Designing a minibinder for a corrinoid protein

How can a small helical protein cover a surface where greasy side chains sit among polar and acidic ones? It must bury the hydrocarbon without leaving the polar groups short of partners. That is the problem at this site on the B12-binding domain of the trimethylamine corrinoid protein from Methanosarcina barkeri.

Target sequence: LGTVAIGTIEGDIHSIGKDIVASMLNIAGFKVVDLGRDVPINTFVEKVKELKPQVVASSALMTTTMVNQIQIEEQLKEAGVRDQVKTMVGGAPVTQDWADKIGADIYGESANDAVAKVKAALNV

Starting binder, 68 residues: SERAQRKAEVIAFFDALEKNDGDEDVAYEEVRPHLSPEVRAIFDRFEANPEEYTFEDRLKQLEEYALR

Computed backbone of the complex, before any changes:
């Protein structure tokens, strides 16, 4: 159905929520490339260039780390690849309002919601 | 169908796991009454072999089962 690269954002070592989302996406038929946790911001960009995924997703579980999701958006634009990929954000402090504010394409409220929204965004 | 049932059971566990902040014991207890003997046997194997499976390994095993 498509490739999703997913990781927990730089400065954040929580992985459980991201792992559940990754598993649910895989069950739904997506190819999931799991970047791990505490993933440097530039690694998200490098993986978009390398893998050309349909979606790049970041999880943040602290208000102090969620600001780094802004940098993913900015660095994708600076690298000239922002239009190649849908961005998805999630995590306990992350909201639809935050996603709208930073310019992310998808807000995943739960793992089931994330799967449904990725399918919708990719027309699958 | 049998595949749809397998997916439904595994998804139910993952949903319970998410709602309970990753507490596998609580999640399993919530869904166990509705699980088939095959799925319960998978969890029995995890419990019997705690050194063999990390958390990520257990999710992968359930994921692979759902995709059969």
């Amino acid at each position: 159905l498509g490739t999703v690269a997913i990781g927990t954002i730089e400065g954040d070592i929580h992985s459980i929520g991201k792992d559940i989302v990754a598993s649910m996406l895989n069950i739904a038929g997506f190819k999931v490339v799991d970047l791990g946790r505490d993933v440097p911001i530039n690694t998200f960009v490098e993986k978009v260039k390398e893998l050309k995924p349909q979606v790049v997703a970041s999880s943040a579980l602290m208000t102090t780390t969620m600001v780094n999701q802004i940098q993913i958006e900015e660095q994708l634009k600076e690298a000239g690849v922002r239009d190649q990929v849908k961005t998805m954000v999630g995590g306990a402090p992350v909201t639809q309002d935050w996603a709208d504010k930073i310019g992310a394409d998808i807000y995943g409220e739960s793992a089931n919601d994330a799967v449904a929204k990725v399918k919708a965004a990719l027309n699958v | 169908s049998e595949r749809a049932q397998r997916k439904a059971e595994v998804i139910a566990f993952f949903d319970a796991l998410e709602k309970n902040d990753g507490d596998e014991d609580v999640a399993y207890e919530e869904v166990r009454p509705h699980l088939s003997p095959e799925v319960r046997a998978i969890f029995d194997r995890f419990e019997a072999n705690p050194e063999e499976y990390t958390f990520e390994d257990r999710l992968k095993q359930l994921e692979e089962y759902a995709l059969r």

The mostly helical site includes the target's nonpolar I16, I20, M24 and I27, polar S23, N26 and N112, and acidic D19. The binder faces it with helices 1 and 4. Each step edits the template, meaning the best binder so far, and residues are the binder's unless assigned to the target. All structures and verdicts here come from computation, not measurement.

Q: Would you expect Q61→H to help this binder engage the target?

A: No, predicted engagement seems unaffected. Neither glutamine nor histidine at this helix 4 position keeps a lasting contact with the target, which probably explains the indifference. The template stays as it is.

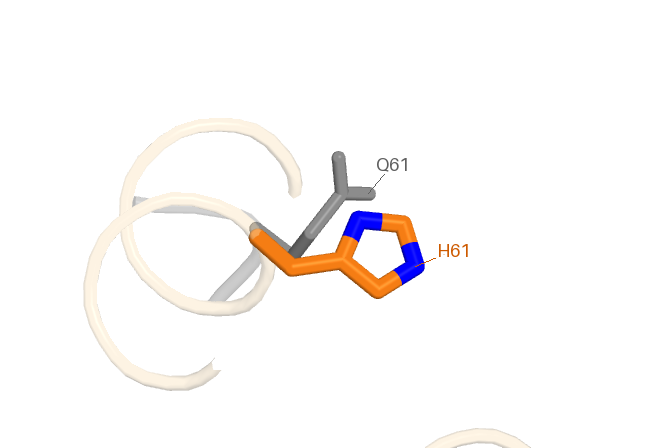
Q61→H, with the old side chain gray and the new one orange; target residues, blue in close-ups, are too distant to appear. In every panel, a dashed line is a polar contact in that particular model; a bond that most other predictions lack is treated as absent in the text.

Q: I need a binder at least as good as the template. Does the V10→A variant clear that bar?

A: No, it is predicted to fall short. V10 on helix 1 only grazes target I27, yet with alanine the binder has no reliable placement on the target. So slight a contact hardly explains this, though valine's extra bulk may support neighboring side chains. V10 stays.

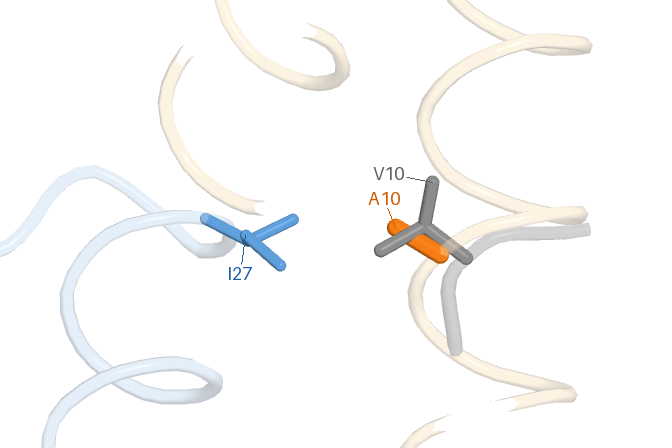
V10→A beside target I27.

Q: Assuming the K7→M variant were built, would it beat the template at binding the target?

A: Probably not; it is expected to do worse. K7 on helix 1 rests against target I27, while the methionine variant yields no dependable model of the complex. Methionine keeps a long chain but lacks the charged amine, suggesting that lysine's tip matters. The edit is dropped.

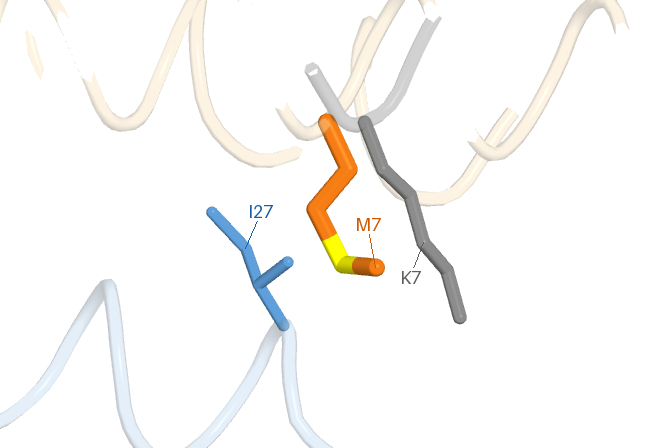
K7→M beside target I27.

Q: Would you expect F14→N, D15→L and L59→K together to help engagement?

A: No, they are predicted to hinder it. In the template, F14 on helix 1 covers target S23, M24 and I27, D15 hydrogen-bonds to target N112, and L59 on helix 4 lies against target D19. The variant's contacts are uncertain. Losing an aromatic ring from a greasy patch is plausibly costly, but no single edit can be blamed, and all are discarded.

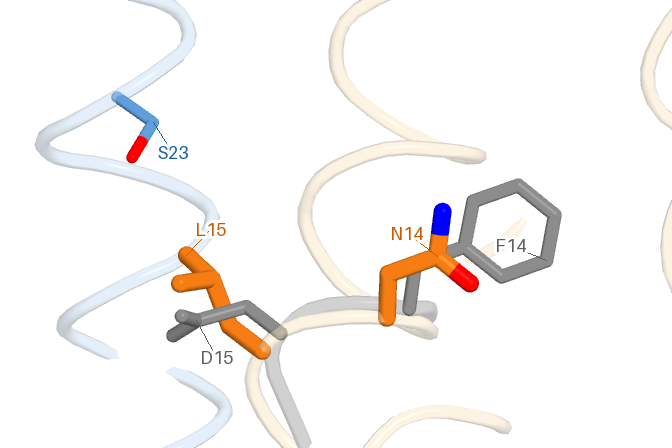
F14→N and D15→L near target S23, with the old binder overlaid on the new pose.

Q: Does F14→W give a binder at least as good as the template?

A: No, it falls short in the prediction. Phenylalanine's fit against target S23, M24 and I27 gives way to a complex that cannot be modelled with confidence. Tryptophan is also aromatic, so its larger size or different shape may be the trouble. F14 stays.

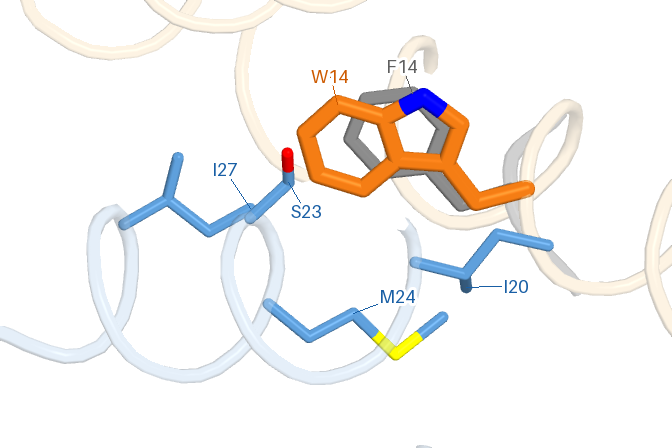
F14→W among target I20, S23, M24 and I27.

Q: If a variant with L17→Y, E56→H and L67→W were built, would it beat the template?

A: Probably not; they are predicted to be even. On helix 1, Y17 keeps leucine's contact with target I20 and adds target I16. On helix 4, H56 removes a negative charge near target D19 but only brushes the target. W67 keeps leucine's contacts with target N26 and I27, reaches target G29, and hydrogen-bonds to that asparagine's side chain and backbone. Meanwhile E63 loses its hydrogen bond to target N26, and E18 its contact with target S110. Gains and losses may cancel, and the template stands.

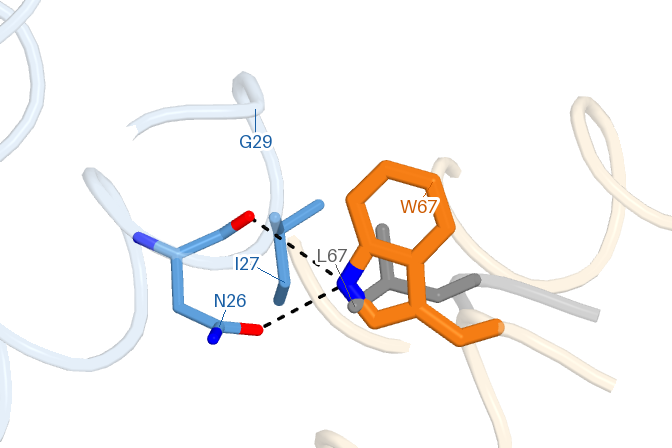
L67→W beside target N26, I27 and G29.

Q: Would you expect I11→F to help the binder engage?

A: No, modelled engagement is about the same. Both side chains reach from helix 1 to target M24 and I27. F14 gains contact with target I20, but the larger ring at position 11 appears merely tolerated, and I11 stays.

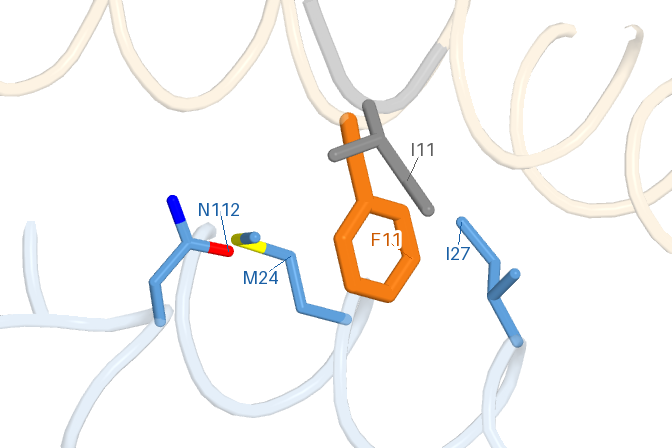
I11→F with target M24, I27 and N112.

Q: The template sets the bar. Does a variant with F55→N, A66→Y and L67→Q clear it?

A: No, it is computed to fall short. These helix 4 edits replace F55 against target I16, A66 against target I27, and L67 against target N26 and I27. No trustworthy bound arrangement emerges. Lost nonpolar contact or crowding by tyrosine could be responsible, but the effects cannot be separated. None is kept.

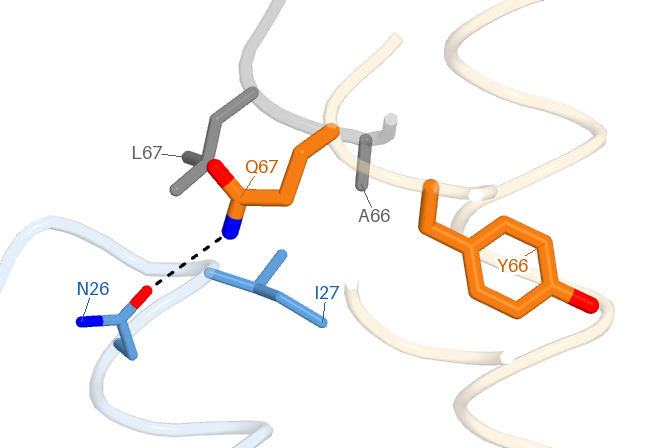
L67→Q and A66→Y near target N26 and I27.

Q: Assuming the L67→N variant were built, would it beat the template?

A: Most likely yes, by prediction. Leucine's packing against target N26 and I27 gives way to a hydrogen bond with target N26, while E63 loses its own bond to that residue. Pairing two amides, each able to donate and accept, may suit this polar spot in the present setting. The variant becomes the template.

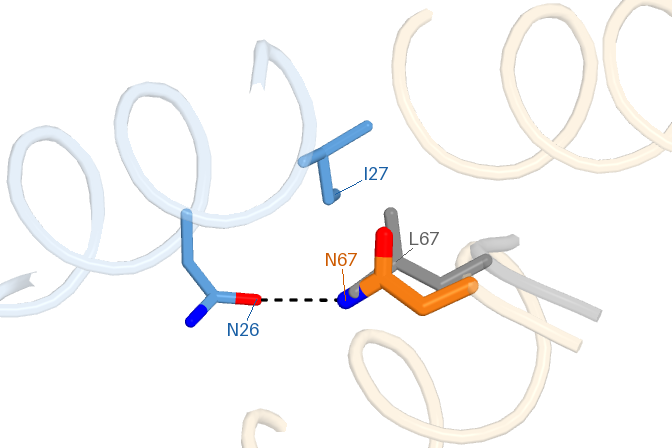
L67→N beside target N26 and I27.

Q: Would you expect E63→Q to help engagement?

A: No, the prediction hardly moves. E63 on helix 4 touches target S23 and N26 and hydrogen-bonds to the serine. Glutamine touches and bonds to target N26 alone, and I11 loses contact with target M24. This looks like an even trade, and it is not carried forward.

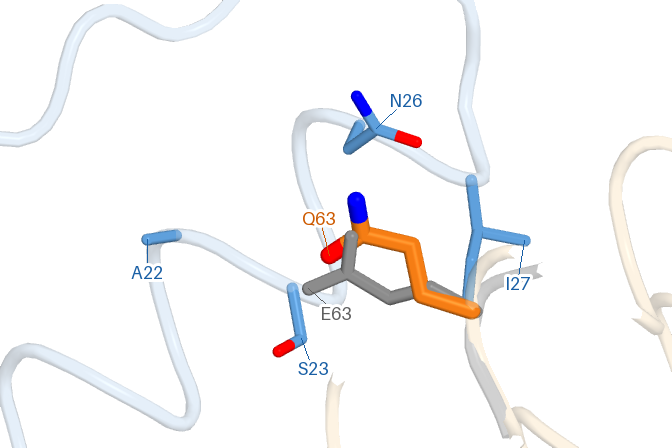
E63→Q with target A22, S23, N26 and I27.

Q: I need to match the template or better. Do K7→V, F55→Y and E63→S together manage that?

A: No, predicted binding is weaker. In this template, K7 lies against target I27 and hydrogen-bonds to its backbone, whereas valine scarcely reaches it. Y55 keeps the contact with target I16. S63 adds contact with target I27 but lacks the bond to target S23. E56 gains a salt bridge to target K18, though it also nears the target's acidic D19 and D34, and I11 loses target M24. Losing lysine may contribute, as K7→M suggests. The template is unchanged.

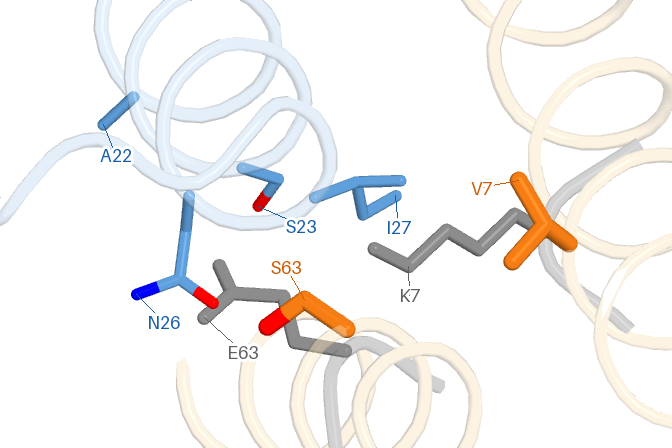
E63→S and K7→V with target A22, S23, N26 and I27.

Q: Would a binder built with I11→V, F55→T and Y65→F beat the template?

A: Probably not; the models put them level. The shorter V11 keeps target I27 but loses target M24, T55 only skims target I16, and position 65 on helix 4 has no consistent contact either way. Elsewhere, L59 leaves target D19. Possible compensations are that E56 no longer sits near that acid, F14 reaches target I20, and E63 bonds to target N26. These edits are set aside.

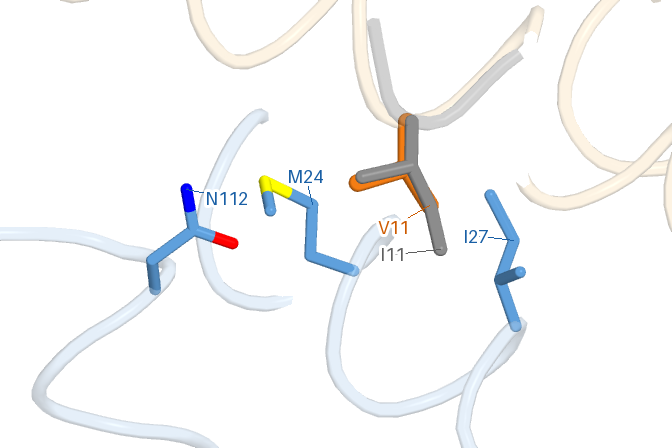
I11→V with target M24, I27 and N112.

Q: Would you expect F55→R to help this binder engage?

A: No, it is expected to hinder engagement. Arginine still lies against target I16, and the shifts at F14, E56 and L59 resemble those in the previous step, so contacts alone do not explain the decline. A charged group may be a poor neighbor for that isoleucine. F55 stays.

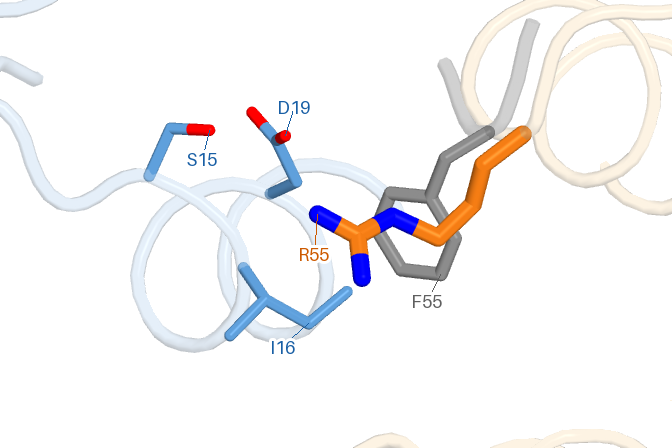
F55→R with target S15, I16 and D19.

Q: Does the E63→T variant clear the bar set by the template?

A: Yes, and it is predicted to surpass it. Threonine gives up glutamate's contact and hydrogen bond with target S23, keeps target N26, and gains target I27. A compact, uncharged, branched side chain seems to suit this partly greasy spot. T63 joins the template.

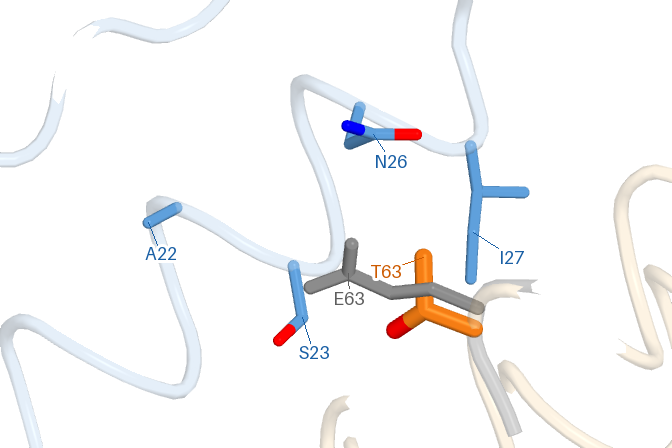
E63→T with target A22, S23, N26 and I27.

Q: Assuming N67→L were made now, would it beat the template?

A: Probably not; they are computed to be even. Leucine trades the hydrogen bond to target N26 for contact with target I27. K7 loses its bond to the target backbone, E18 its contact with target I20, and T63 its contact with target N26. Asparagine's earlier advantage therefore seems to depend on context, perhaps on position 63. N67 stays.

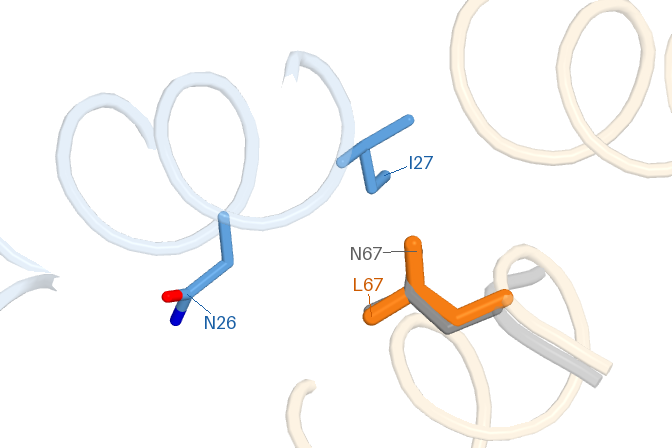
N67→L beside target N26 and I27.

Q: Would you expect D15→T, E56→Q and T63→V together to help engagement?

A: Yes, they are predicted to help greatly. T15 preserves aspartate's hydrogen bond to target N112 without the charge. Q56 replaces a like-charge encounter with a hydrogen bond to target D19. V63 keeps threonine's contacts with target N26 and I27 and adds target S23, while V10 settles against target I27. Reduced repulsion and closer packing plausibly contribute, though no edit is tested alone. All three enter the template.

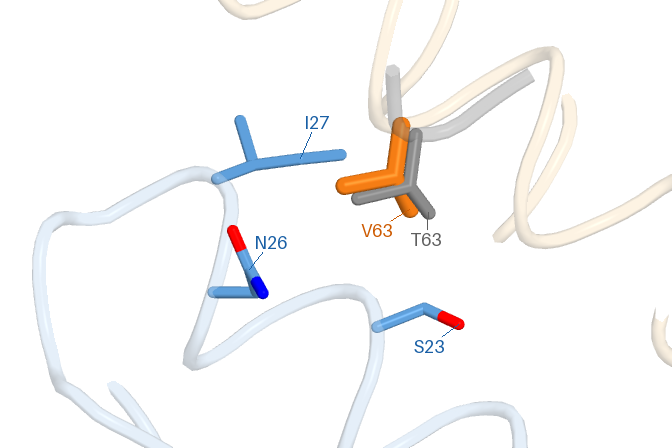
T63→V with target S23, N26 and I27.

The best design overall carries D15→T, E56→Q, E63→V and L67→N. It is predicted to bind far better than the starting binder, and its interface is modelled with confidence.

Final binder: SERAQRKAEVIAFFTALEKNDGDEDVAYEEVRPHLSPEVRAIFDRFEANPEEYTFQDRLKQLVEYANR

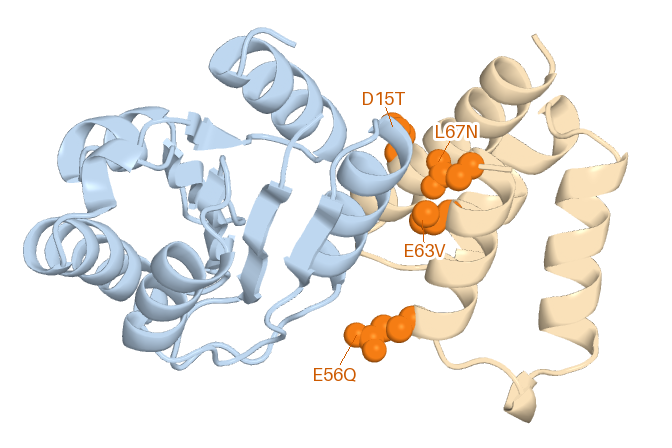
The final complex, with the target pale blue, the binder pale orange, and side chains that differ from the start as orange spheres.

The predictions favor a nonpolar core around target M24 and I27, supplied by V10, I11, F14 and A66, with K7 reaching the target backbone. L17 and E18 cover target I20, E18 also bonds to the backbone of target A111, and F55 covers target I16. Position 11 tolerates other hydrophobic residues, and position 63 does best with a small, branched, neutral one. Around this core, the favored design uses uncharged hydrogen-bonding partners: T15 for target N112, Q56 for target D19, and N67 for target N26, although leucine can also serve at 67. The predictions argue against replacing K7, shrinking V10, enlarging F14 or putting arginine at 55, and, more tentatively, against leaving an acid beside target D19.